Tuning a minibinder against a cyanobacterial universal stress protein

The target is a universal stress family protein from Cyanophyceae, the cyanobacteria. The site is a mostly helical surface where hydrophobic side chains lie among charged ones.

Target sequence: MFDKLLFPIDNSRETSHALPLVADIAQRYKSQVYLLSVLDDTELDPERAEQARQNIHNLLKQTESGLHQIGLSNVKSEYREGKVPFVICDVADELEISLIVMGCRGLTLSGEGQNNSVSHRVIDLSPCPVLVVP

Starting minibinder, 81 residues: NELEELKKEFLNDVFILKELEGEKYVEELLKSVGFEEEDEEEYYFVIDVLLSEIEKSDYPSVRKFAKRQKKILKIRYKENN

Predicted structure:
């Protein structure tokens, strides 16, 4: 049960709050953790896109390193571009993810807890259970 | 009631298609089909149109969602008519 976890991440406080839970679940179930960061492809000029890719690369490395430091070695990083909630669900299907763990209001372009949040859309489309962390 | 549930599905499908194609595209689509928000029959029709557009998505999970929702819509229509 929970053999493969998908943890979509960004620089939000919500992502940081979910991290300990992901680590706890993964340690209990000996899960493979997939860290996913998505570059939203909405109207980025090339220079801003390259900076965003660098920021994402750094975020993925830092998060992977942090999980390794607390004893979680079964971690892989994934990078994608596209519309965030749709990419999350496509990756979950592609990798045969058994649980998505994500923040309630993180990962949105707006960054606000509105009815149109990324988590709301992921719940609608997900091929697997979704654990939403407030 | 069924009309309220259809309105909720309509709004959700509009939001998804706006994310996929943009607000202007959806506005033109709704205008082209003459949607007037009058009764259940109008909602069944327009939701099917929206889901058919959503089904054209490049995202496999979105196509899968649209296909499933179209099947559910057909069942609901038969049960209520």
């Amino acid at each position: 049960m929970f053999d493969k976890l998908l943890f979509p991440i960004d620089n939000s406080r919500e992502t940081s709050h979910a991290l300990p839970l992901v680590a706890d679940i993964a340690q209990r179930y000996k899960s493979q953790v997939y860290l996913l960061s998505v570059l939203d492809d909405t109207e980025l000029d090339p220079e801003r896109a390259e900076q965003a890719r660098q920021n994402i690369h750094n975020l993925l490395k830092q998060t992977e390193s942090g999980l390794h430091q607390i004893g979680l070695s079964n971690v892989k990083s994934e990078y994608r571009e596209g519309k965030v909630p749709f990419v999350i669900c496509d990756v979950a299907d592609e990798l045969e993810i058994s649980l998505i763990v994500m923040g309630c209001r993180g990962l949105t372009l707006s960054g606000e807890g509105q009815n149109n949040s990324v988590s709301h859309r992921v719940i609608d489309l997900s091929p697997c259970p979704v654990l939403v962390v407030p | 009631n069924e009309l309220e549930e259809l309105k909720k599905e309509f709004l959700n499908d509009v939001f998804i298609l706006k994310e996929l194609e943009g607000e202007k595209y959806v506005e033109e689509l709704l205008k082209s089909v003459g949607f007037e928000e009058e009764d259940e029959e109008e909602y069944y029709f327009v939701i099917d149109v929206l889901l058919s557009e959503i089904e054209k998505s490049d995202y496999p999970s979105v196509r899968k969602f649209a296909k499933r929702q179209k099947k559910i819509l057909k069942i609901r229509y038969k049960e209520n008519n």

Binder helix 1 lies against target F86, R121 and D124. Binder helix 4 and the loop before it meet target K83, F86, C89, D90, D93 and L125. All structures here are computed, so every effect on binding is a prediction rather than a measurement.

Each variant is made from, and compared with, the best design so far, called the template. Mutations are always in the binder, and the residues they contact are always the target's.

1. Binder P60, in helix 4, only grazes target D90. Should P60R be avoided? Prediction: no, it boosts binding. R60 forms a salt bridge with D93 and a backbone hydrogen bond to D90, while binder Y59 gains contact with target V87. A positive side chain probably suits this acidic patch. The variant becomes the template.

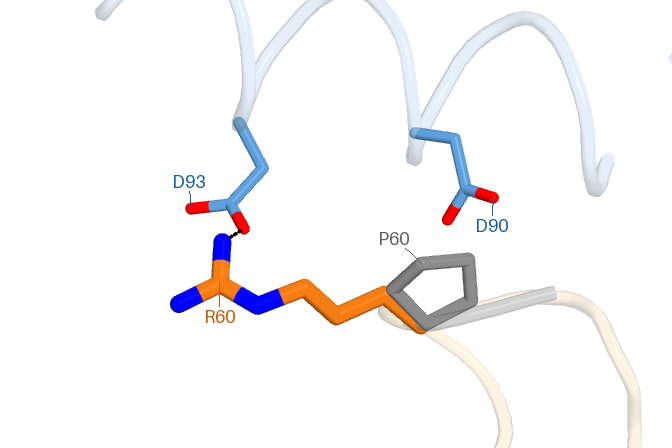
P60R beside target D90 and D93, with the old side chain gray, the new one orange and target residues blue. Each close-up shows one of several predicted models, with close polar atoms joined by dashes; the text counts only contacts that most of the models share.

2. Binder E19, in helix 1, rests against target F86. How does binding shift, if at all, with E19L? Prediction: it shifts sharply downward. L19 finds no lasting contact and the binder moves, so that binder N12 and I16 lose target R121 and binder L20 loses F86. The glutamate may help hold helix 1 in register.

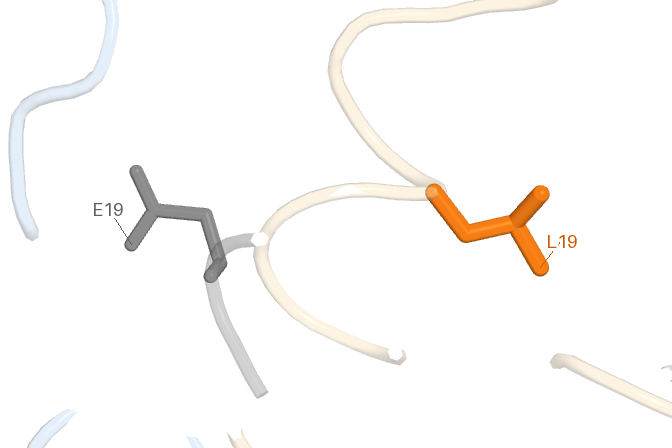
E19L, with the old binder laid onto the new pose.

3. Binder L20, in helix 1, touches target F86, while R68, in helix 4, now just brushes D124. Does L20F/R68M bind more tightly or more loosely than the template? Prediction: more loosely. F20 still meets F86, and M68 has no steady partner. These small contact changes do not explain the loss.

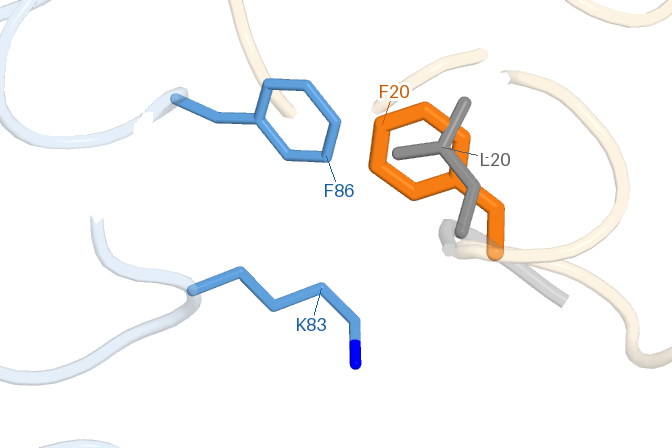
L20F with target K83 and F86.

4. In helix 1, binder L11 makes no regular contact with the target, and F15 leans on target N116. Is L11I/F15E predicted to bind more strongly? Prediction: yes, it appears to. I11 stays out of the interface, and E15 lightly touches R121. An acid near that arginine may be favorable, though neither mutation can be credited alone. Both enter the template.

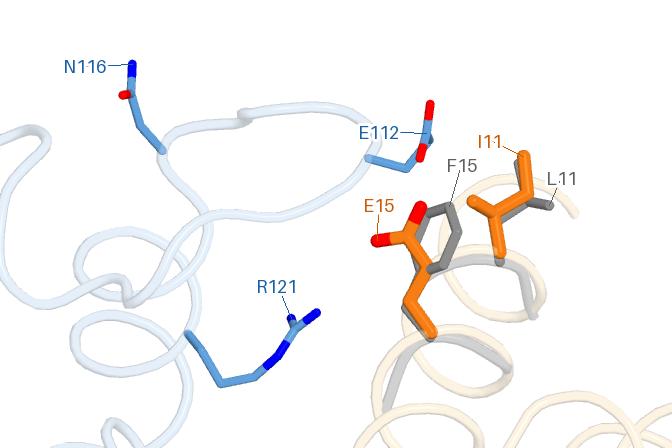
L11I/F15E with target E112, N116 and R121.

5. In helix 1, binder N12 hydrogen bonds to target R121 and D124, and I16 lies against R121. If N12W/I16Y were made, would binding suffer? Prediction: yes, severely. W12 only skims D124, while Y16 meets F86 and L125 instead of R121. The new rings may be too bulky together for helix 1 to sit close to that arginine.

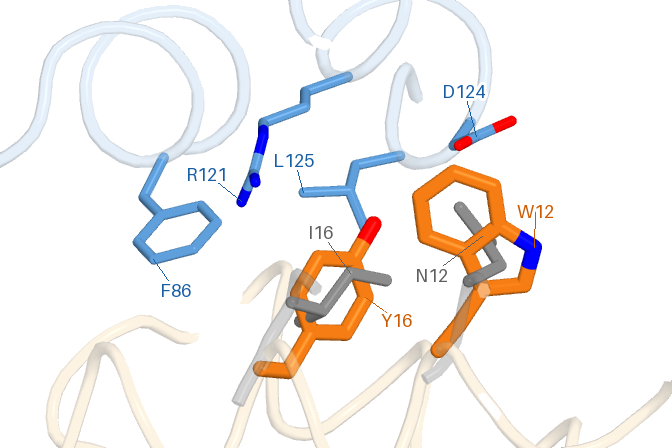
N12W/I16Y with target F86, R121, D124 and L125.

6. Binder I54, in helix 3, has no steady target contact, while S61, in helix 4, touches target C89 and hydrogen bonds to D90. Should I54L/S61M be avoided? Prediction: no, it strengthens binding. L54 remains out of contact. M61 gives up the side-chain hydrogen bond, keeps the backbone one and stretches across C89, D90, D93 and P127. Binder I16 also picks up target F86. Methionine's reach is a plausible reason, although its effect is not isolated. Both mutations are carried forward.

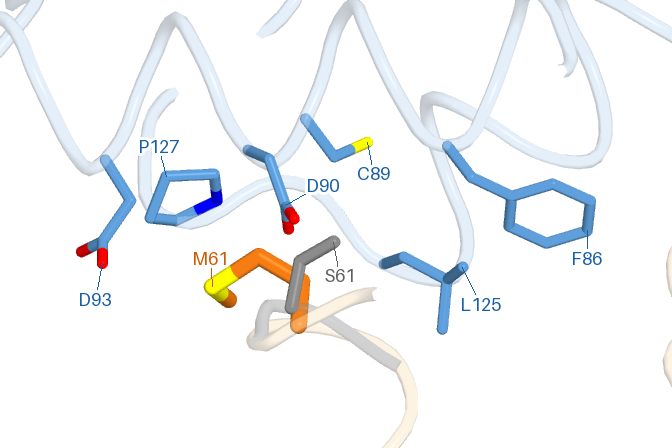
S61M with target C89, D90, D93 and P127.

7. Binder E19 and L20 both touch target F86, and E19 now also forms a salt bridge with R121. Which way does binding shift, if at all, with E19Y/L20V? Prediction: downward. Y19 spreads over K83, P85, F86 and R121, and V20 retains F86. The wider contact may not repay the lost charge pair and the shorter side chain at position 20.

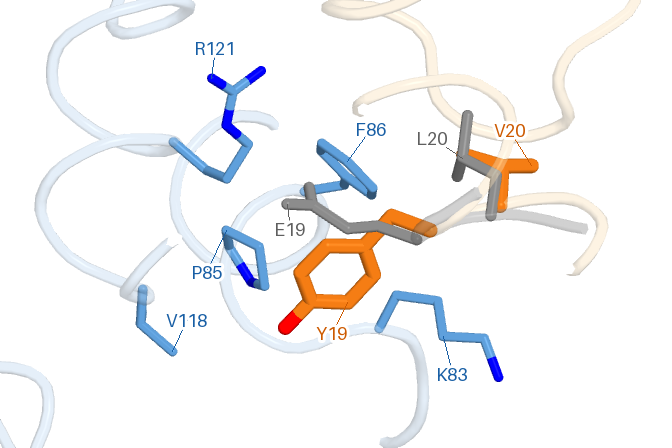
E19Y/L20V with target K83, P85, F86 and R121.

8. Binder N12 hydrogen bonds to target R121 and D124, and I16 sits against F86 and R121. Does N12K/I16W hold the target more tightly or more loosely? Prediction: more loosely. K12 forms a salt bridge with D124, and W16 touches R121, D124 and L125 but leaves F86. Tryptophan may fit this spot less well than isoleucine, though the lysine could also contribute.

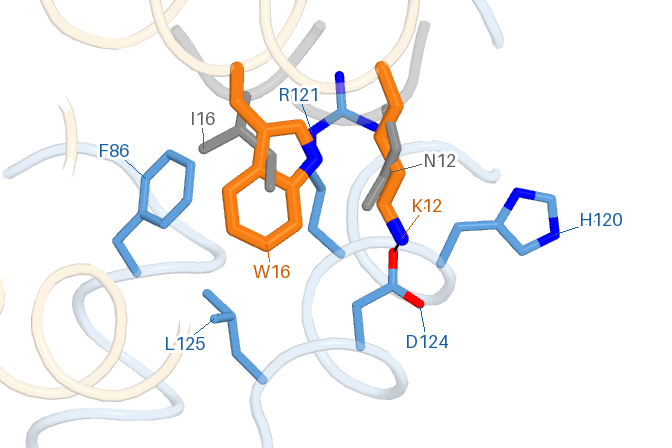
N12K/I16W with target F86, R121, D124 and L125.

9. Binder Y59, in the loop before helix 4, hydrogen bonds to the backbone of target K83 and nestles against F86, V87 and D90. Is Y59M expected to bind more strongly? Prediction: no, it appears to bind far more weakly. M59 keeps F86 and D90 but loses V87 and the hydrogen bond. A flexible chain apparently cannot replace tyrosine's flat ring and hydroxyl.

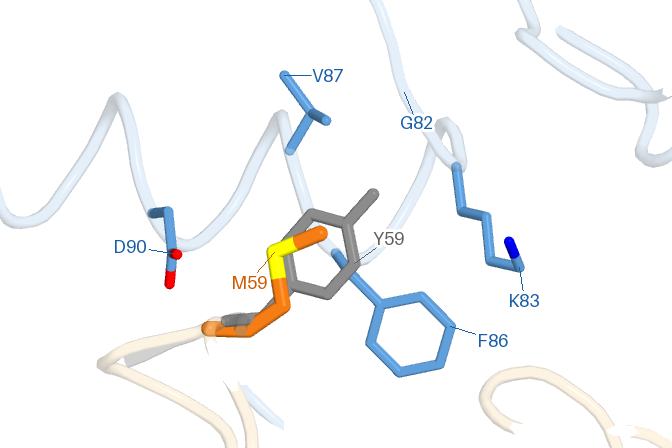
Y59M with target K83, F86, V87 and D90.

10. Binder L20 contacts target F86, and F65, in helix 4, contacts L125. Would binding suffer with L20K/F65W? Prediction: yes, greatly. W65 still reaches L125, but K20 makes only glancing contact with K83 and F86. Trading hydrophobic packing for a positive charge near another lysine is a likely cost, though the two mutations are not separated here.

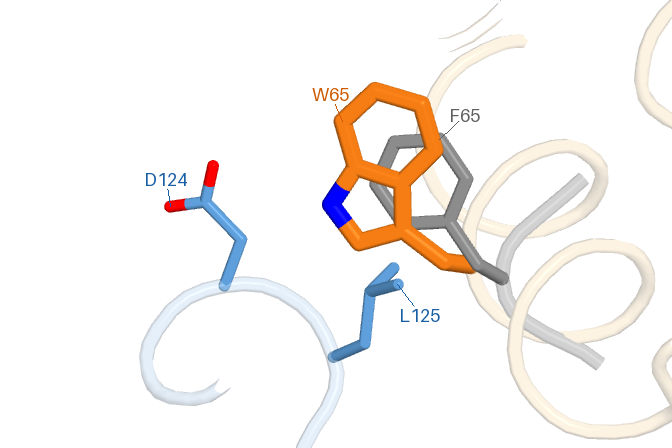
F65W with target D124 and L125.

11. Binder D58, in the loop, brushes target D90, while F65 rests on L125. Should D58I/F65P be avoided? Prediction: yes, binding drops steeply. The binder cannot be placed reliably, so there are no new contacts to read. Proline lacks the backbone hydrogen that a helix needs and may disrupt helix 4.

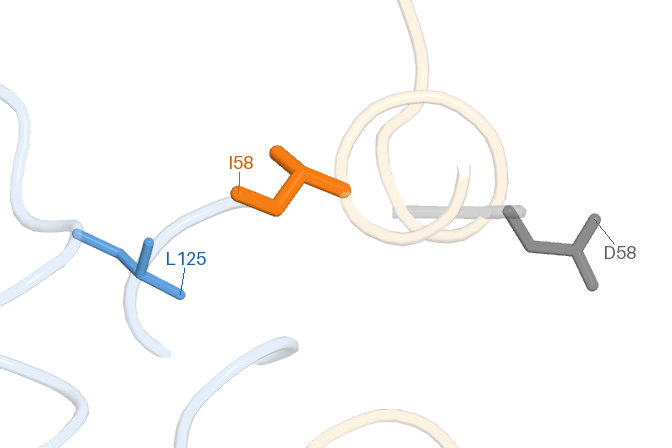
D58I with target L125, the variant laid onto the earlier design's pose.

12. Binder E19 touches target F86 and pairs with R121, while Y59 hydrogen bonds to the K83 backbone. How does binding respond to E19M/Y59F? Prediction: it shifts downward. M19 lies along P85, F86 and R121, and F59 meets K83, F86, V87 and D90. Packing survives while the salt bridge and hydrogen bond vanish, suggesting that one or both of these polar links matter.

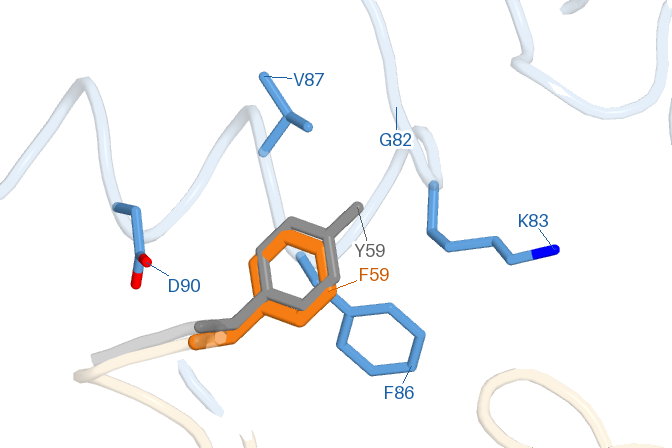
Y59F with target K83, F86, V87 and D90.

13. Binder N12 hydrogen bonds to target R121 and D124, and R60 engages D90 and D93. Is N12D/R60P a tighter or looser binder than the template? Prediction: much looser. The binder changes position, D12 has no stable partner and P60 hardly reaches D90. Restoring proline removes the salt bridge and backbone hydrogen bond gained in variant 1, which probably accounts for part of the loss.

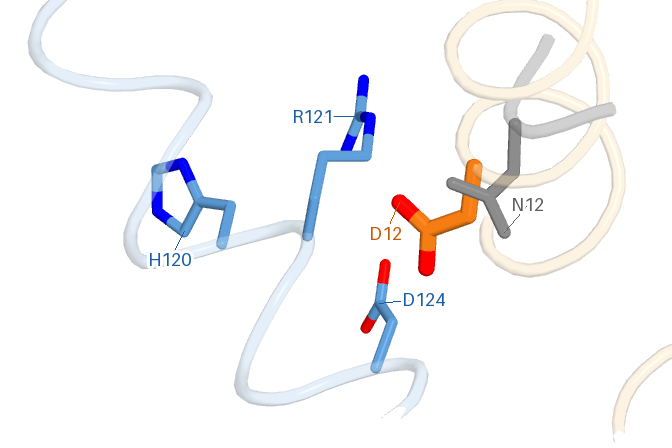
N12D with target H120, R121 and D124.

14. In helix 4, binder M61 spans target C89, D90, D93 and P127, and V62 touches F86. Is M61V/V62F predicted to bind more strongly? Prediction: no, it appears far weaker. No dependable bound arrangement emerges. Valine lacks methionine's reach and phenylalanine might crowd F86, but there are no contacts to confirm either idea.

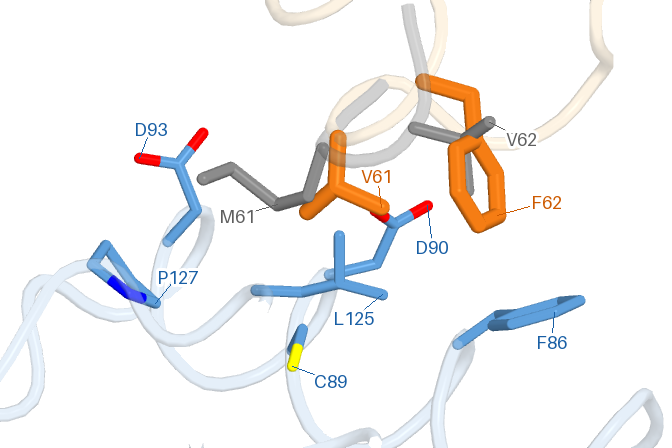
M61V/V62F with target F86, C89, D90, D93 and P127.

15. Binder E19 meets target F86 and R121, while M61 extends from C89 and D90 to D93 and P127. If E19S/M61S were made, would binding suffer? Prediction: yes, it would. S19 keeps F86 but loses the salt bridge to R121. S61 regains its side-chain hydrogen bond to D90 but lets go of D93 and P127. Serine is probably too short at one or both positions.

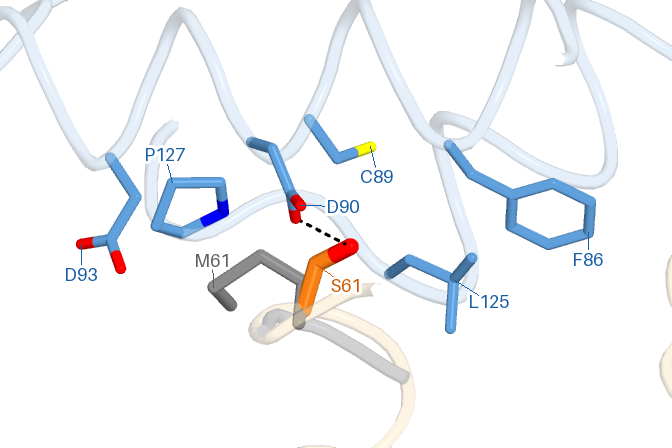
M61S with target C89, D90, D93 and P127.

16. Binder Y59 contacts target K83, F86, V87 and D90, and its neighbor R60 holds D90 and D93. Should Y59M/R60K be avoided? Prediction: yes, binding falls a long way. The modeled binder has no trustworthy position on the target. Lysine preserves the charge, and Y59M was already very costly alone, so losing tyrosine may be explanation enough.

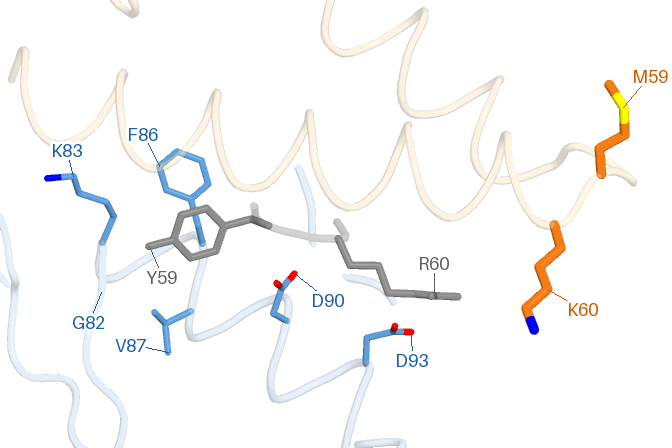
Y59M/R60K laid onto the earlier design's pose, with target K83, F86, V87, D90 and D93.

17. Binder E19 and Y59 both touch target F86, with polar links to R121 and the K83 backbone respectively. Does binding shift with E19W/Y59V? Prediction: it shifts far downward. The binder's placement becomes too uncertain to assign contacts. Neither replacement can reproduce the original polar link, which may unsettle helix 1 and the loop together.

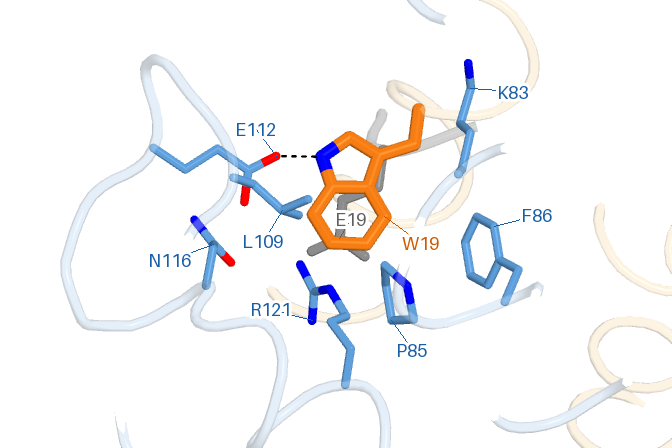
E19W with target K83, P85, F86 and R121.

18. Binder N12 hydrogen bonds to target R121 and D124, and F65 lies against L125. Does N12D/F65W bind more tightly or more loosely? Prediction: neither, it binds about as well. D12 gains a salt bridge with R121 but sits near the like-charged D124, effects that may cancel. W65 retains L125. This points toward L20K and R60P as the main problems in variants 10 and 13. The template is unchanged.

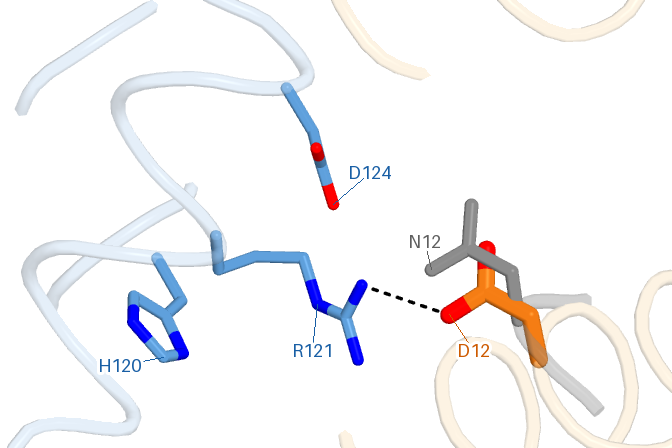
N12D beside target H120, R121 and D124.

19. Binder N12 links target R121 and D124 through hydrogen bonds. Would binding suffer with N12W alone? Prediction: no, it would hold about steady. W12 rests against D124 and hydrogen bonds to it, while binder E15 gains a salt bridge with target R121, perhaps compensating. The loss in variant 5 therefore probably comes from I16Y or from the combination. The template keeps N12.

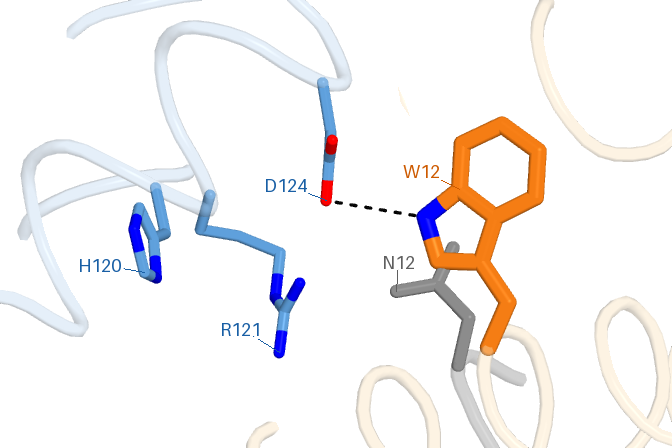
N12W with target H120, R121 and D124.

The best design is variant 6, which carries L11I/F15E/I54L/P60R/S61M relative to the start. It is predicted to bind far better than the starting design, and its interface is modeled with confidence.

Final sequence: NELEELKKEFINDVEILKELEGEKYVEELLKSVGFEEEDEEEYYFVIDVLLSELEKSDYRMVRKFAKRQKKILKIRYKENN

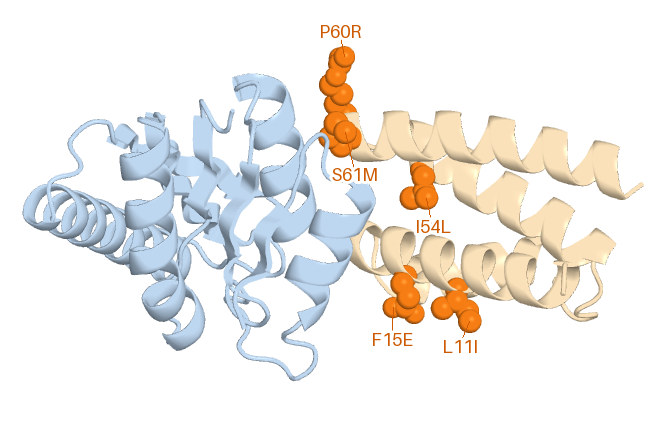
The final complex, with the target pale blue, the binder pale orange and side chains that differ from the start as orange spheres.

What does this target want from a binder? The predictions favor surrounding target F86 with binder I16, E19, L20, Y59 and V62, then securing that packing with polar links. Position 59 does best as tyrosine, whose ring lies against the target while its hydroxyl reaches the K83 backbone. Position 19 does best as glutamate, paired with target R121. Along helix 4, the predictions favor arginine at 60 opposite target D93, a long, flexible methionine at 61 reaching toward target P127, and an aromatic ring at 65 against target L125. Binder position 12 is more forgiving, accepting tryptophan alone or aspartate alongside F65W.

The predictions argue against removing the charge at binder position 19, replacing the tyrosine at 59 or putting proline at 60. They also disfavor larger rings at 16 and 62, replacements for leucine at 20, short side chains at 61 and proline at 65, although that evidence comes from paired mutations and is less certain.